# Nanobody substitutions against a SpoU rRNA methylase

The target was a SpoU rRNA methylase family enzyme from Methanococcaceae, or possibly one domain of it.

Target sequence: MFIALHNTFSSKQLEEFTKTVFGMGIDSVIFTRATGSAAQNGVPIAQKLAIKLNKNLMFLEDIDDAVEILNPERVILVADRGIASEKIDFKSIGKRDLIIFSGNSSGFSKKELEKGNGMHILENNIGAIGEVAIFLYKMNE

Starting nanobody, numbered sequentially rather than by an antibody scheme: QVQLVESGGGLVQAGGSLRLSCAASGSTVSDYIMGWYRQAPGKQRELVAAINPEGRTYYADSVKGRFTLSRDNAKNTVYLQMNSLKPEDTAVYYCNVFDDPAYWGQGTQVTVSS

The two are predicted to dock like this:
Amino acid sequence: MFIALHNTFSSKQLEEFTKTVFGMGIDSVIFTRATGSAAQNGVPIAQKLAIKLNKNLMFLEDIDDAVEILNPERVILVADRGIASEKIDFKSIGKRDLIIFSGNSSGFSKKELEKGNGMHILENNIGAIGEVAIFLYKMNE
Amino acid sequence: QVQLVESGGGLVQAGGSLRLSCAASGSTVSDYIMGWYRQAPGKQRELVAAINPEGRTYYADSVKGRFTLSRDNAKNTVYLQMNSLKPEDTAVYYCNVFDDPAYWGQGTQVTVSS
């Protein structure tokens, strides 16, 4: 499976998402449309961590670029239950699935949701860092 | 276990060309996404190009039209053809396998003089 964070503008969010995913035992993390402070300040910090740990980061312009290079079997967009009524089925997650978390509190646009399958993890939104930690914890059960 | 060995770096004048190679051993890499990254002094590591198992490629905007990434599965090797080189292309170039676990080569220096 591939783990991505989409549309973060927070350096702290980019750094903490990277630390969480690497700390949960995943070697490769994708960021699509990292902008603002995330791009200017967060990317250098995350890259230093990835180099130190011999792990990998991929920074791409948009979700379409990630889909093109990864060629995933499924694209799963983690969204609030009110937007995505389907609950994620952890047992169904395969090696070629791309799991995308939202770095923006507004979530995914309607156009972005059309690029894959929206699914929720929790009843309540706890943000991308908590969601990815829970997702990876459930994947290792 | 995958080992990656880069070669083909060196000193070249602006406008020149170099071909980098990344030879894999220990396992076949034909089913992996292979990438080239670069890091110039004082700068962050950046993705230059990537190629997937189906042969689709991605290029950073700064190298589009000048660099070509290809794969020779019989030799378990990927190549980065770098044409129309500029001084700003000066960096250490690293080959990797983008997967879990990730694998990295040791890097090869490319220096483009003006």
């Amino acid at each position: 499976m591939f783990i991505a964070l989409h549309n973060t503008f927070s350096s702290k969010q980019l750094e903490e998402f990277t630390k969480t995913v690497f700390g949960m035992g995943i070697d490769s993390v994708i960021f699509t449309r990292a902008t603002g402070s995330a791009a200017q300040n967060g990317v250098p910090i995350a890259q230093k961590l990835a180099i130190k740990l011999n792990k990998n980061l991929m920074f791409l312009e948009d979700i379409d670029d990630a889909v093109e290079i990864l060629n995933p079997e499924r694209v799963i967009l983690v969204a609030d239950r009110g937007i995505a009524s389907e609950k994620i089925d952890f047992k169904s997650i395969g090696k070629r699935d791309l799991i995308i978390f939202s770095g923006n509190s507004s979530g995914f646009s309607k156009k972005e949701l059309e690029k894959g399958n929206g699914m929720h993890i929790l009843e309540n939104n706890i943000g991308a860092i908590g969601e990815v930690a829970i997702f990876l914890y459930k994947m290792n059960e | 276990q995958v080992q990656l060995v880069e070669s083909g770096g060196g000193l070249v004048q602006a406008g020149g060309s170099l071909r980098l190679s990344c030879a894999a051993s220990g396992s076949t890499v034909s089913d992996y996404i292979m990438g080239w990254y670069r890091q110039a002094p004082g700068k962050q590591r950046e993705l230059v190009a990537a190629i997937n198992p189906e042969g689709r490629t991605y290029y950073a905007d700064s190298v589009k039209g000048r660099f070509t990434l290809s794969r020779d599965n019989a030799k378990n090797t990927v190549y980065l053809q770098m044409n129309s080189l500029k001084p700003e292309d000066t960096a250490v170039y690293y080959c990797n396998v983008f997967d879990d676990p990730a694998y990295w080569g040791q890097g090869t220096q490319v220096t483009v003089s003006s």

All structures and binding outcomes here were computed, and none was measured.

## CDR2 near target Ile69

The first mutant changed binder isoleucine 51 to valine and asparagine 52 to phenylalanine. Ile51 had only grazed target Ile69, while Asn52 had rested against it and hydrogen-bonded to the backbone of target Glu68 and Ile69. In simulations, the mutant bound far less favorably than the starting design, which remained the baseline. No reliable binding arrangement emerged. A phenyl ring cannot replace an amide's hydrogen bonds, making position 52 the likelier culprit, though this pair could not establish that.

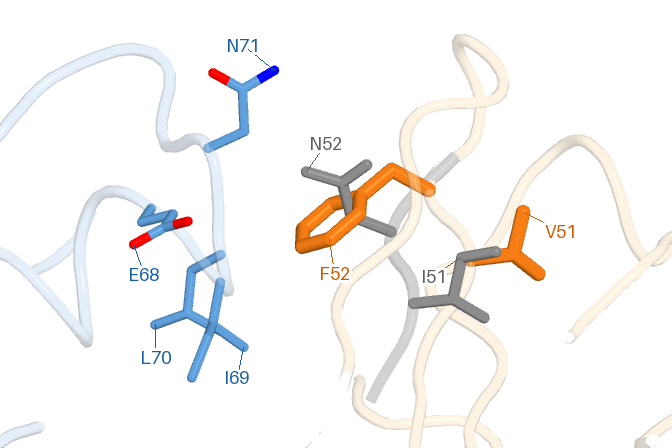
Asparagine 52 to phenylalanine and isoleucine 51 to valine, with old side chains in gray, new ones in orange, and target Glu68, Ile69, Leu70 and Asn71 in blue. These views use one predicted model apiece and draw its polar contacts as dashes; the text goes by what most predictions agree on, which may be fewer bonds.

## CDR3 and CDR2 along the target's strands

Binder phenylalanine 98 was changed to isoleucine. The ring had touched target Phe2, Ser28, Ile30, Asn56, Met58 and Leu70. The modelled interface was worse than the baseline's. Ile98 reached only target Met58, so the shorter, branched side chain probably gave up packing without offering anything in return.

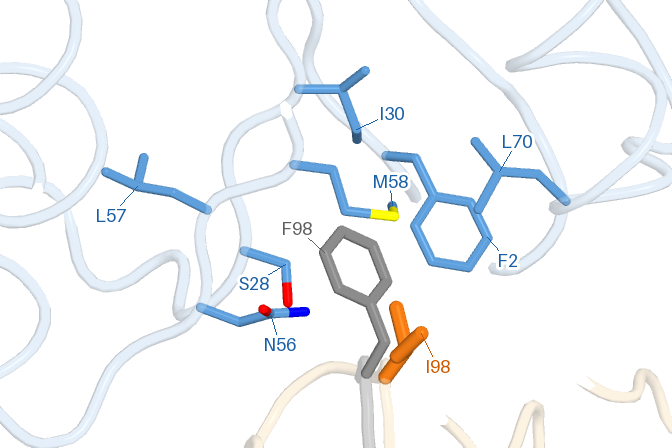
Phenylalanine 98 to isoleucine, among target Phe2, Ser28, Ile30, Asn56, Met58 and Leu70.

The next mutant combined phenylalanine 98 to asparagine with aspartate 100 to glycine. Phe98 had covered that same patch, and Asp100 had hydrogen-bonded to the backbone of target Asp27, close to its negative charge. The predicted outcome was a loss of binding. Asn98 touched target Met58 and made a backbone hydrogen bond to target Ser28, while Gly100 made little contact. Nearby hydrogen bonds rearranged, with binder Tyr37 losing its bond to target Asn56. Reduced packing or a floppier loop could each have contributed.

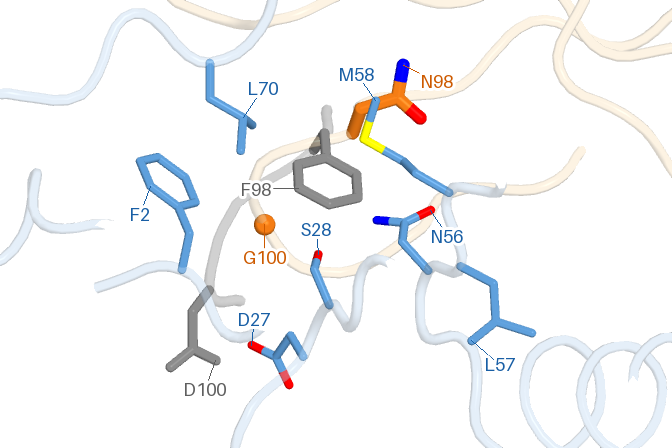
Phenylalanine 98 to asparagine and aspartate 100 to glycine, near target Asp27, Ser28 and Met58.

Binder tyrosine 58 went to tryptophan, and asparagine 96 to histidine. Tyr58 had lain against target Leu60 and Ile69, and Asn96 had just brushed target Asn56. The computed interaction suffered. Trp58 kept the tyrosine's contacts, reached target Glu68 and hydrogen-bonded to target Asp65, while His96 bonded to target Asn56. However, binder Tyr37, Glu54 and Asp99 lost hydrogen bonds, suggesting that the larger side chains shifted the interface at a cost.

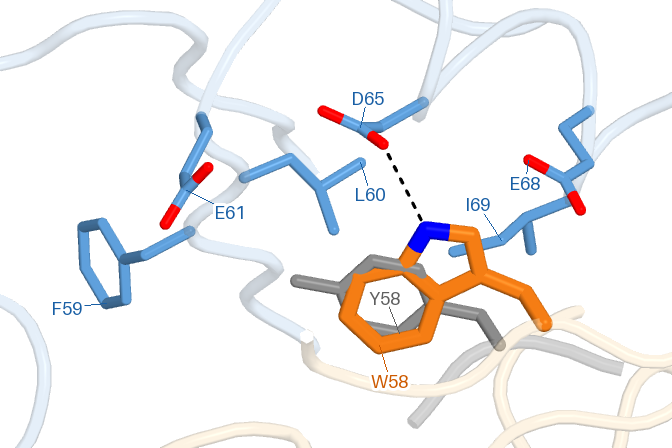
Tyrosine 58 to tryptophan, beside target Leu60, Asp65, Glu68 and Ile69.

Phenylalanine 98 to proline again removed the ring spanning the patch around target Ile30 and Met58. The binder was now predicted to bind more readily, and this mutant became the baseline. Pro98 touched only target Met58, just as isoleucine had, so contacts did not explain the gain. Proline restricts the backbone and may have held CDR3 in a suitable shape.

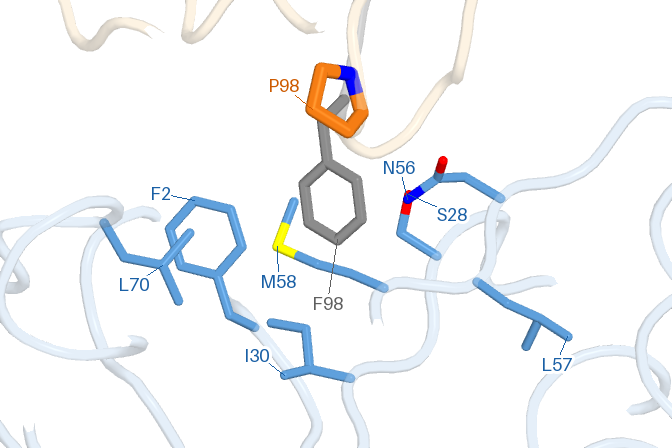
Phenylalanine 98 to proline, among target Phe2, Ile30, Asn56 and Met58.

On the Pro98 baseline, tyrosine 58 went to leucine and aspartate 100 to glutamate. Tyr58 had contacted target Leu60, Asp65 and Ile69; Asp100 had touched target Ile26 and Asp27 and bonded to the latter's backbone. In silico, the pair raised affinity, and both substitutions were carried forward. Leu58 touched only target Ile69, while Glu100 kept the aspartate's contacts and added a hydrogen bond to the backbone of target Ser28. Longer reach may have helped despite the remaining charge repulsion, but neither substitution was tested alone.

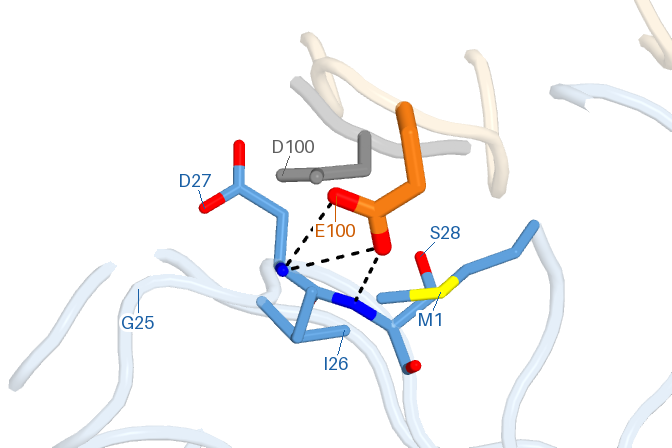
Aspartate 100 to glutamate, beside target Gly25, Ile26, Asp27 and Ser28.

Next came isoleucine 33 to leucine, in CDR1, with asparagine 96 to valine. Ile33 had sat against target Ile69 and Leu70, and in this baseline Asn96 had hydrogen-bonded to target Asn56. The simulated complex was much less favorable. Leu33 retained only target Ile69, and Val96 made no lasting contact. Either the altered hydrophobic shape or the missing polar group could have been responsible.

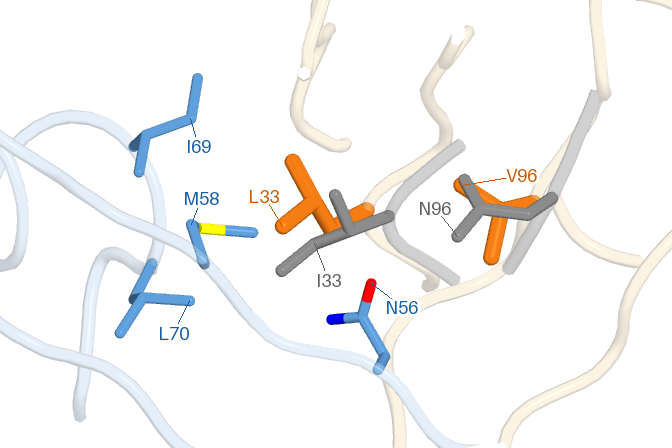
Isoleucine 33 to leucine and asparagine 96 to valine, with target Asn56, Met58, Ile69 and Leu70.

Glutamate 54 to leucine was paired with proline 98 to valine. Glu54 had hydrogen-bonded to target Asn71, and Pro98 had leaned on target Met58. The predicted interface was far worse than the baseline's. Both new residues merely skimmed the target, and binder Asp99 lost its backbone hydrogen bond to target Ser28. Losing a polar contact while relaxing the loop was a plausible cause, though the two effects could not be separated.

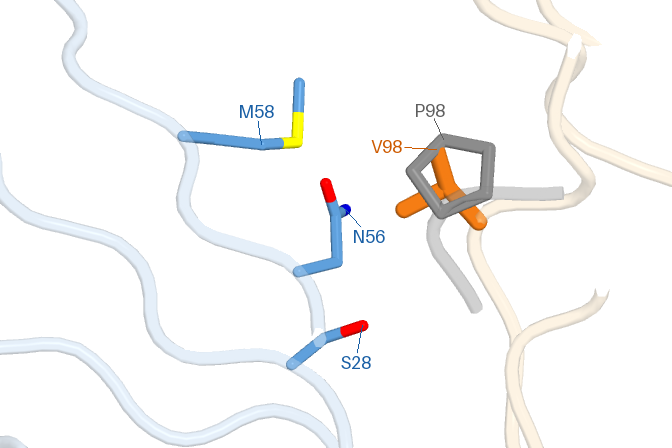
Proline 98 to valine, near target Ser28, Asn56 and Met58.

## The CDR3 tip around target Asp27

Binder proline 101, which had made only glancing contact with target Asp27, was changed to lysine. The computed outcome was a large loss. Lys101 formed no salt bridge with that aspartate and hardly engaged the target. The binder's backbone hydrogen bond to target Ser28 moved from Asp99 to Pro98, and binder Tyr37 lost its bond to target Asn56. Pro101 therefore probably mattered by shaping the loop.

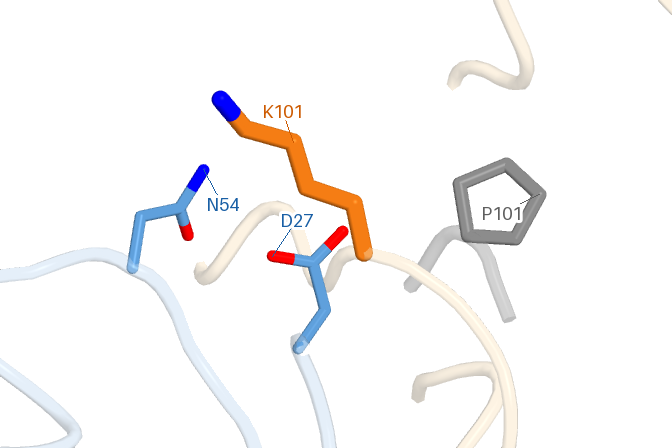
Proline 101 to lysine, near target Asp27 and Asn54.

Another mutant changed leucine 58 to phenylalanine and aspartate 99 to tyrosine. Leu58 had touched target Ile69, while Asp99 had touched target Phe2 and bonded through its backbone to target Ser28. The modelled interaction suffered badly. The nanobody could not be placed with confidence, leaving no new contacts to interpret. Crowding by either ring was possible but unproven.

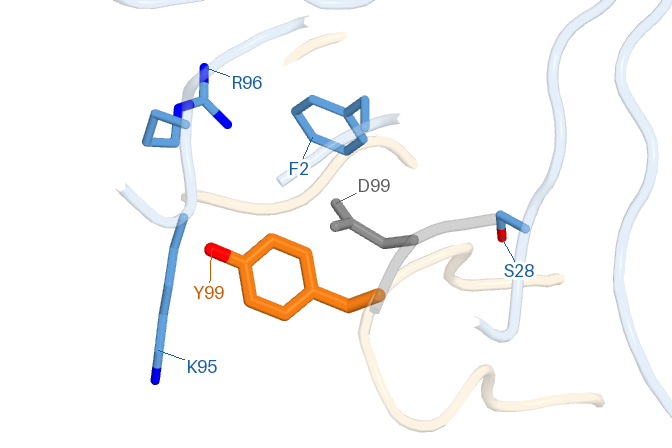
Aspartate 99 to tyrosine, with target Phe2, Ser28, Lys95 and Arg96.

Proline 98 then went back to phenylalanine, alongside glutamate 100 to glutamine. Pro98 had touched target Met58, and Glu100 had bonded to the backbone of target Asp27 and Ser28 while sitting near the aspartate's charge. This binder was expected to bind more readily, and it became the baseline. Phe98 covered target Ser28, Ile30, Asn56 and Met58. Gln100 lay against target Ile26 and Asp27 and bonded to the backbone of target Gly25 and Asp27. A neutral amide plausibly preserved hydrogen bonding without the repulsion, although its contribution was not isolated from the ring's.

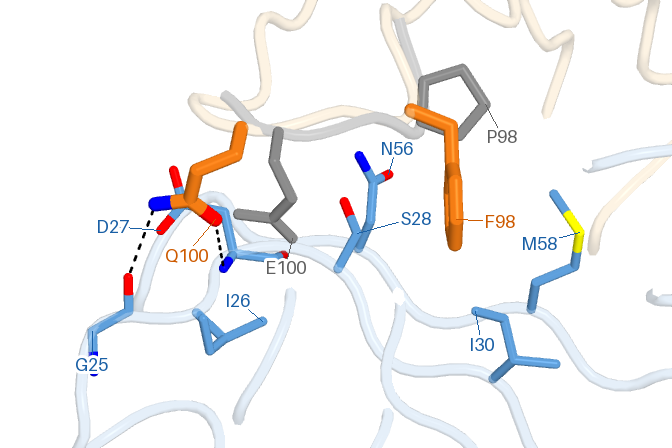
Proline 98 to phenylalanine and glutamate 100 to glutamine, with target Gly25, Asp27, Ile30 and Met58.

## CDR2 beside target Glu68 and Asn71

Binder glutamate 54 went to tyrosine and arginine 56 to methionine. Both had hydrogen-bonded to target Asn71, and Arg56 had also formed a salt bridge with target Glu68. The interface was predicted to be worse than the baseline's. Tyr54 still touched target Asn71 and Met56 still touched target Glu68, but the polar bonds were gone. Packing alone apparently did not compensate.

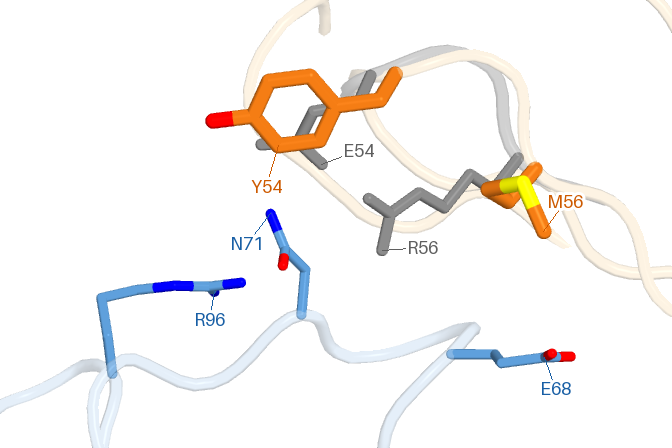
Arginine 56 to methionine and glutamate 54 to tyrosine, near target Glu68 and Asn71.

Asparagine 52 to phenylalanine was then tested alone, replacing the amide that had bonded to the backbone of target Glu68 and Ile69. In simulations, this mutant bound far less favorably than the baseline. Once again no dependable complex emerged, so this substitution was sufficient without the change at binder position 51. The site probably needed a small hydrogen-bonding group close to the target's main chain.

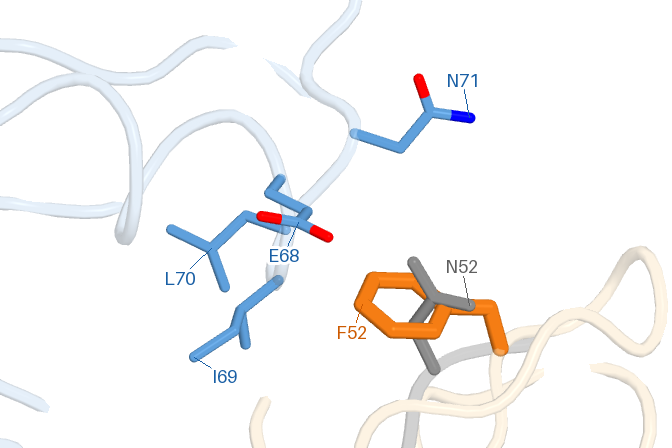
Asparagine 52 to phenylalanine, beside target Glu68, Ile69, Leu70 and Asn71.

## CDR3 over target Ile30 and Met58

Phenylalanine 98 to tyrosine was combined with proline 101 to leucine. Phe98 had covered target Ser28, Ile30, Asn56 and Met58, while Pro101 had scarcely met target Asp27. The predicted result was a large loss of binding. Tyr98 kept the ring's contacts and added target Leu70, and Leu101 stayed peripheral. Binder Gln100 traded its side-chain hydrogen bonds for a backbone-to-backbone bond with target Asp27, suggesting that the loop tip had shifted.

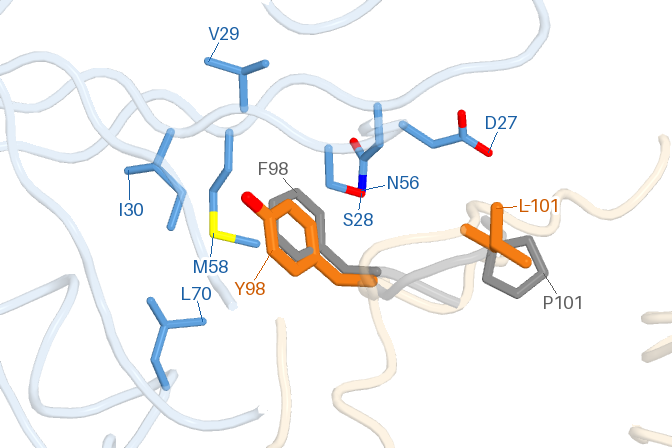
Phenylalanine 98 to tyrosine and proline 101 to leucine, with target Asp27, Ile30, Met58 and Leu70.

On its own, phenylalanine 98 to tyrosine added just a hydroxyl to the ring covering that patch. The computed interaction suffered severely. Tyr98 touched the same target residues as Phe98, so the contacts offered no explanation. One possibility was the cost of burying a hydroxyl without a hydrogen-bond partner.

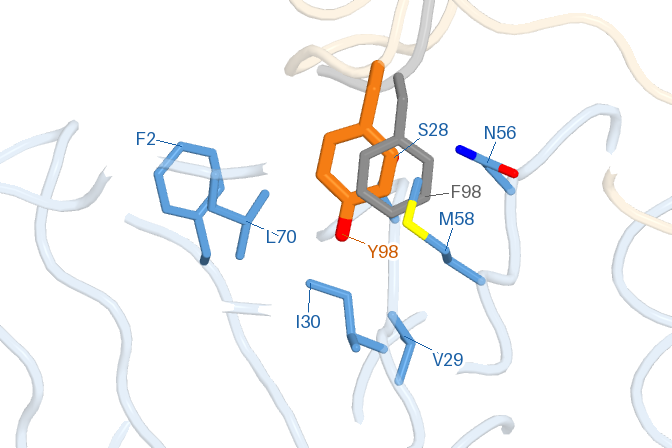
Phenylalanine 98 to tyrosine, among target Ser28, Ile30, Asn56 and Met58.

Phenylalanine 98 to isoleucine came up again, now with aspartate 99 to alanine. Phe98 had spanned the target's strands, and Asp99 had made a backbone hydrogen bond to target Ser28. The binder was predicted to bind less readily. Ile98 again reached only target Met58, and Ala99 lost the hydrogen bond. This was consistent with the earlier isoleucine mutant's reduced packing, though alanine may have contributed.

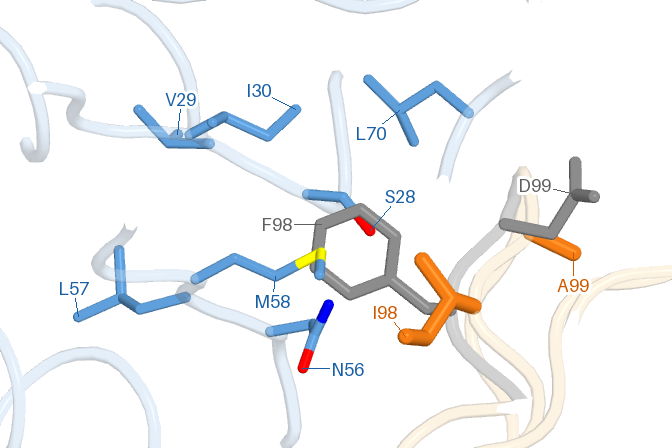
Phenylalanine 98 to isoleucine and aspartate 99 to alanine, near target Ser28, Ile30 and Met58.

Threonine 57 to aspartate accompanied phenylalanine 98 to tryptophan. Thr57 had only brushed target Ile69, while Phe98 had lain across target Ser28, Ile30, Asn56 and Met58. In silico, the pair lowered affinity sharply. Asp57 had no stable contact, and Trp98 reached nothing new. Binder Gln100 lost its hydrogen bond to target Asp27, and binder Trp104 lost contact with target Asn56. The bigger ring may have displaced its neighbors, but a cost from the added charge could not be excluded.

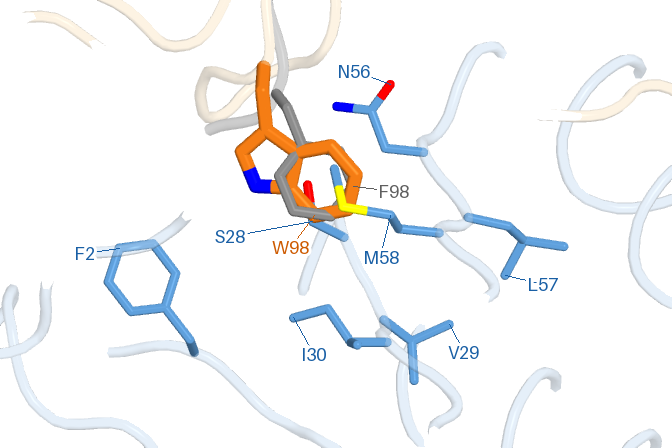
Phenylalanine 98 to tryptophan, among target Ser28, Ile30, Asn56 and Met58.

## The CDR2 edge at target Glu68

Binder arginine 56 was changed to threonine. Arg56 had formed a salt bridge with target Glu68 and a hydrogen bond with target Asn71. In simulations, the mutant bound about as favorably as the baseline, which was retained. Thr56 touched target Glu68 but made neither bond. Those bonds may have added little net benefit, as is common near solvent. That hinted that the earlier loss with Tyr54 and Met56 came from position 54 or from methionine itself.

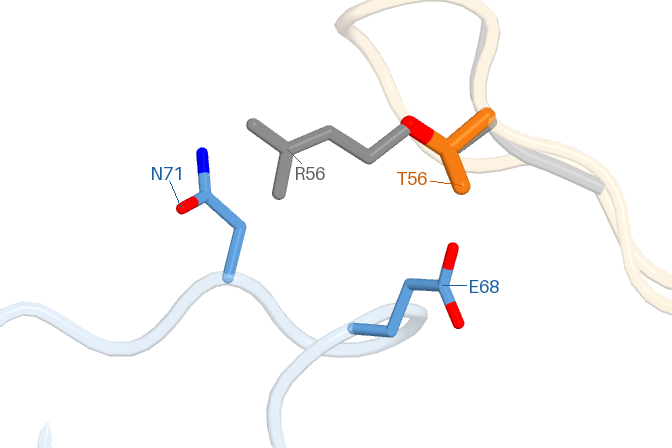
Arginine 56 to threonine, beside target Glu68 and Asn71.

## The whole interface

The best design was the baseline carrying Leu58, Phe98 and Gln100. Because position 98 had reverted, it differed from the start only by tyrosine 58 to leucine and aspartate 100 to glutamine. Its predicted binding was far better than the starting design's, and its interface was modelled with confidence.

Final sequence: QVQLVESGGGLVQAGGSLRLSCAASGSTVSDYIMGWYRQAPGKQRELVAAINPEGRTLYADSVKGRFTLSRDNAKNTVYLQMNSLKPEDTAVYYCNVFDQPAYWGQGTQVTVSS

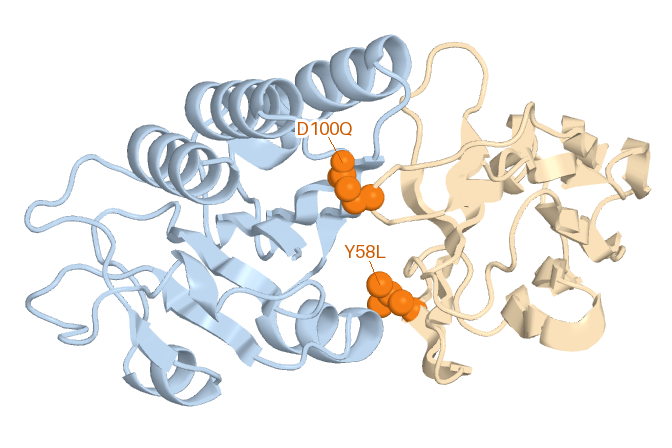
The final complex, with the target in pale blue, the binder in pale orange, and the substituted Leu58 and Gln100 side chains as orange spheres.

In CDR3, the predictions favored phenylalanine at binder position 98, over target Ile30 and Met58, together with a neutral glutamine at 100 that bonded to the backbone around target Asp27. Proline at 98 was a useful alternative, beating phenylalanine when position 100 was aspartate. Isoleucine and especially tyrosine were disfavored at 98, as were the double mutants containing asparagine, valine or tryptophan there. The models also favored keeping binder Pro101, despite its sparse contacts.

In CDR2, the clearest preference was for the small, polar Asn52 against the backbone of target Glu68 and Ile69. Paired substitutions gave less certain support for leucine at binder position 58 and for retaining binder Ile33, Glu54, Asn96 and Asp99, whereas position 56 tolerated threonine. Framework residues Tyr37, Gln44, Arg45, Leu47 and Trp104 also contacted the target but were never varied. Overall, the predictions favored preserving hydrogen bonds to the target's backbone and the shape of CDR3, and avoiding bulky aromatics in place of the binder's polar contacts.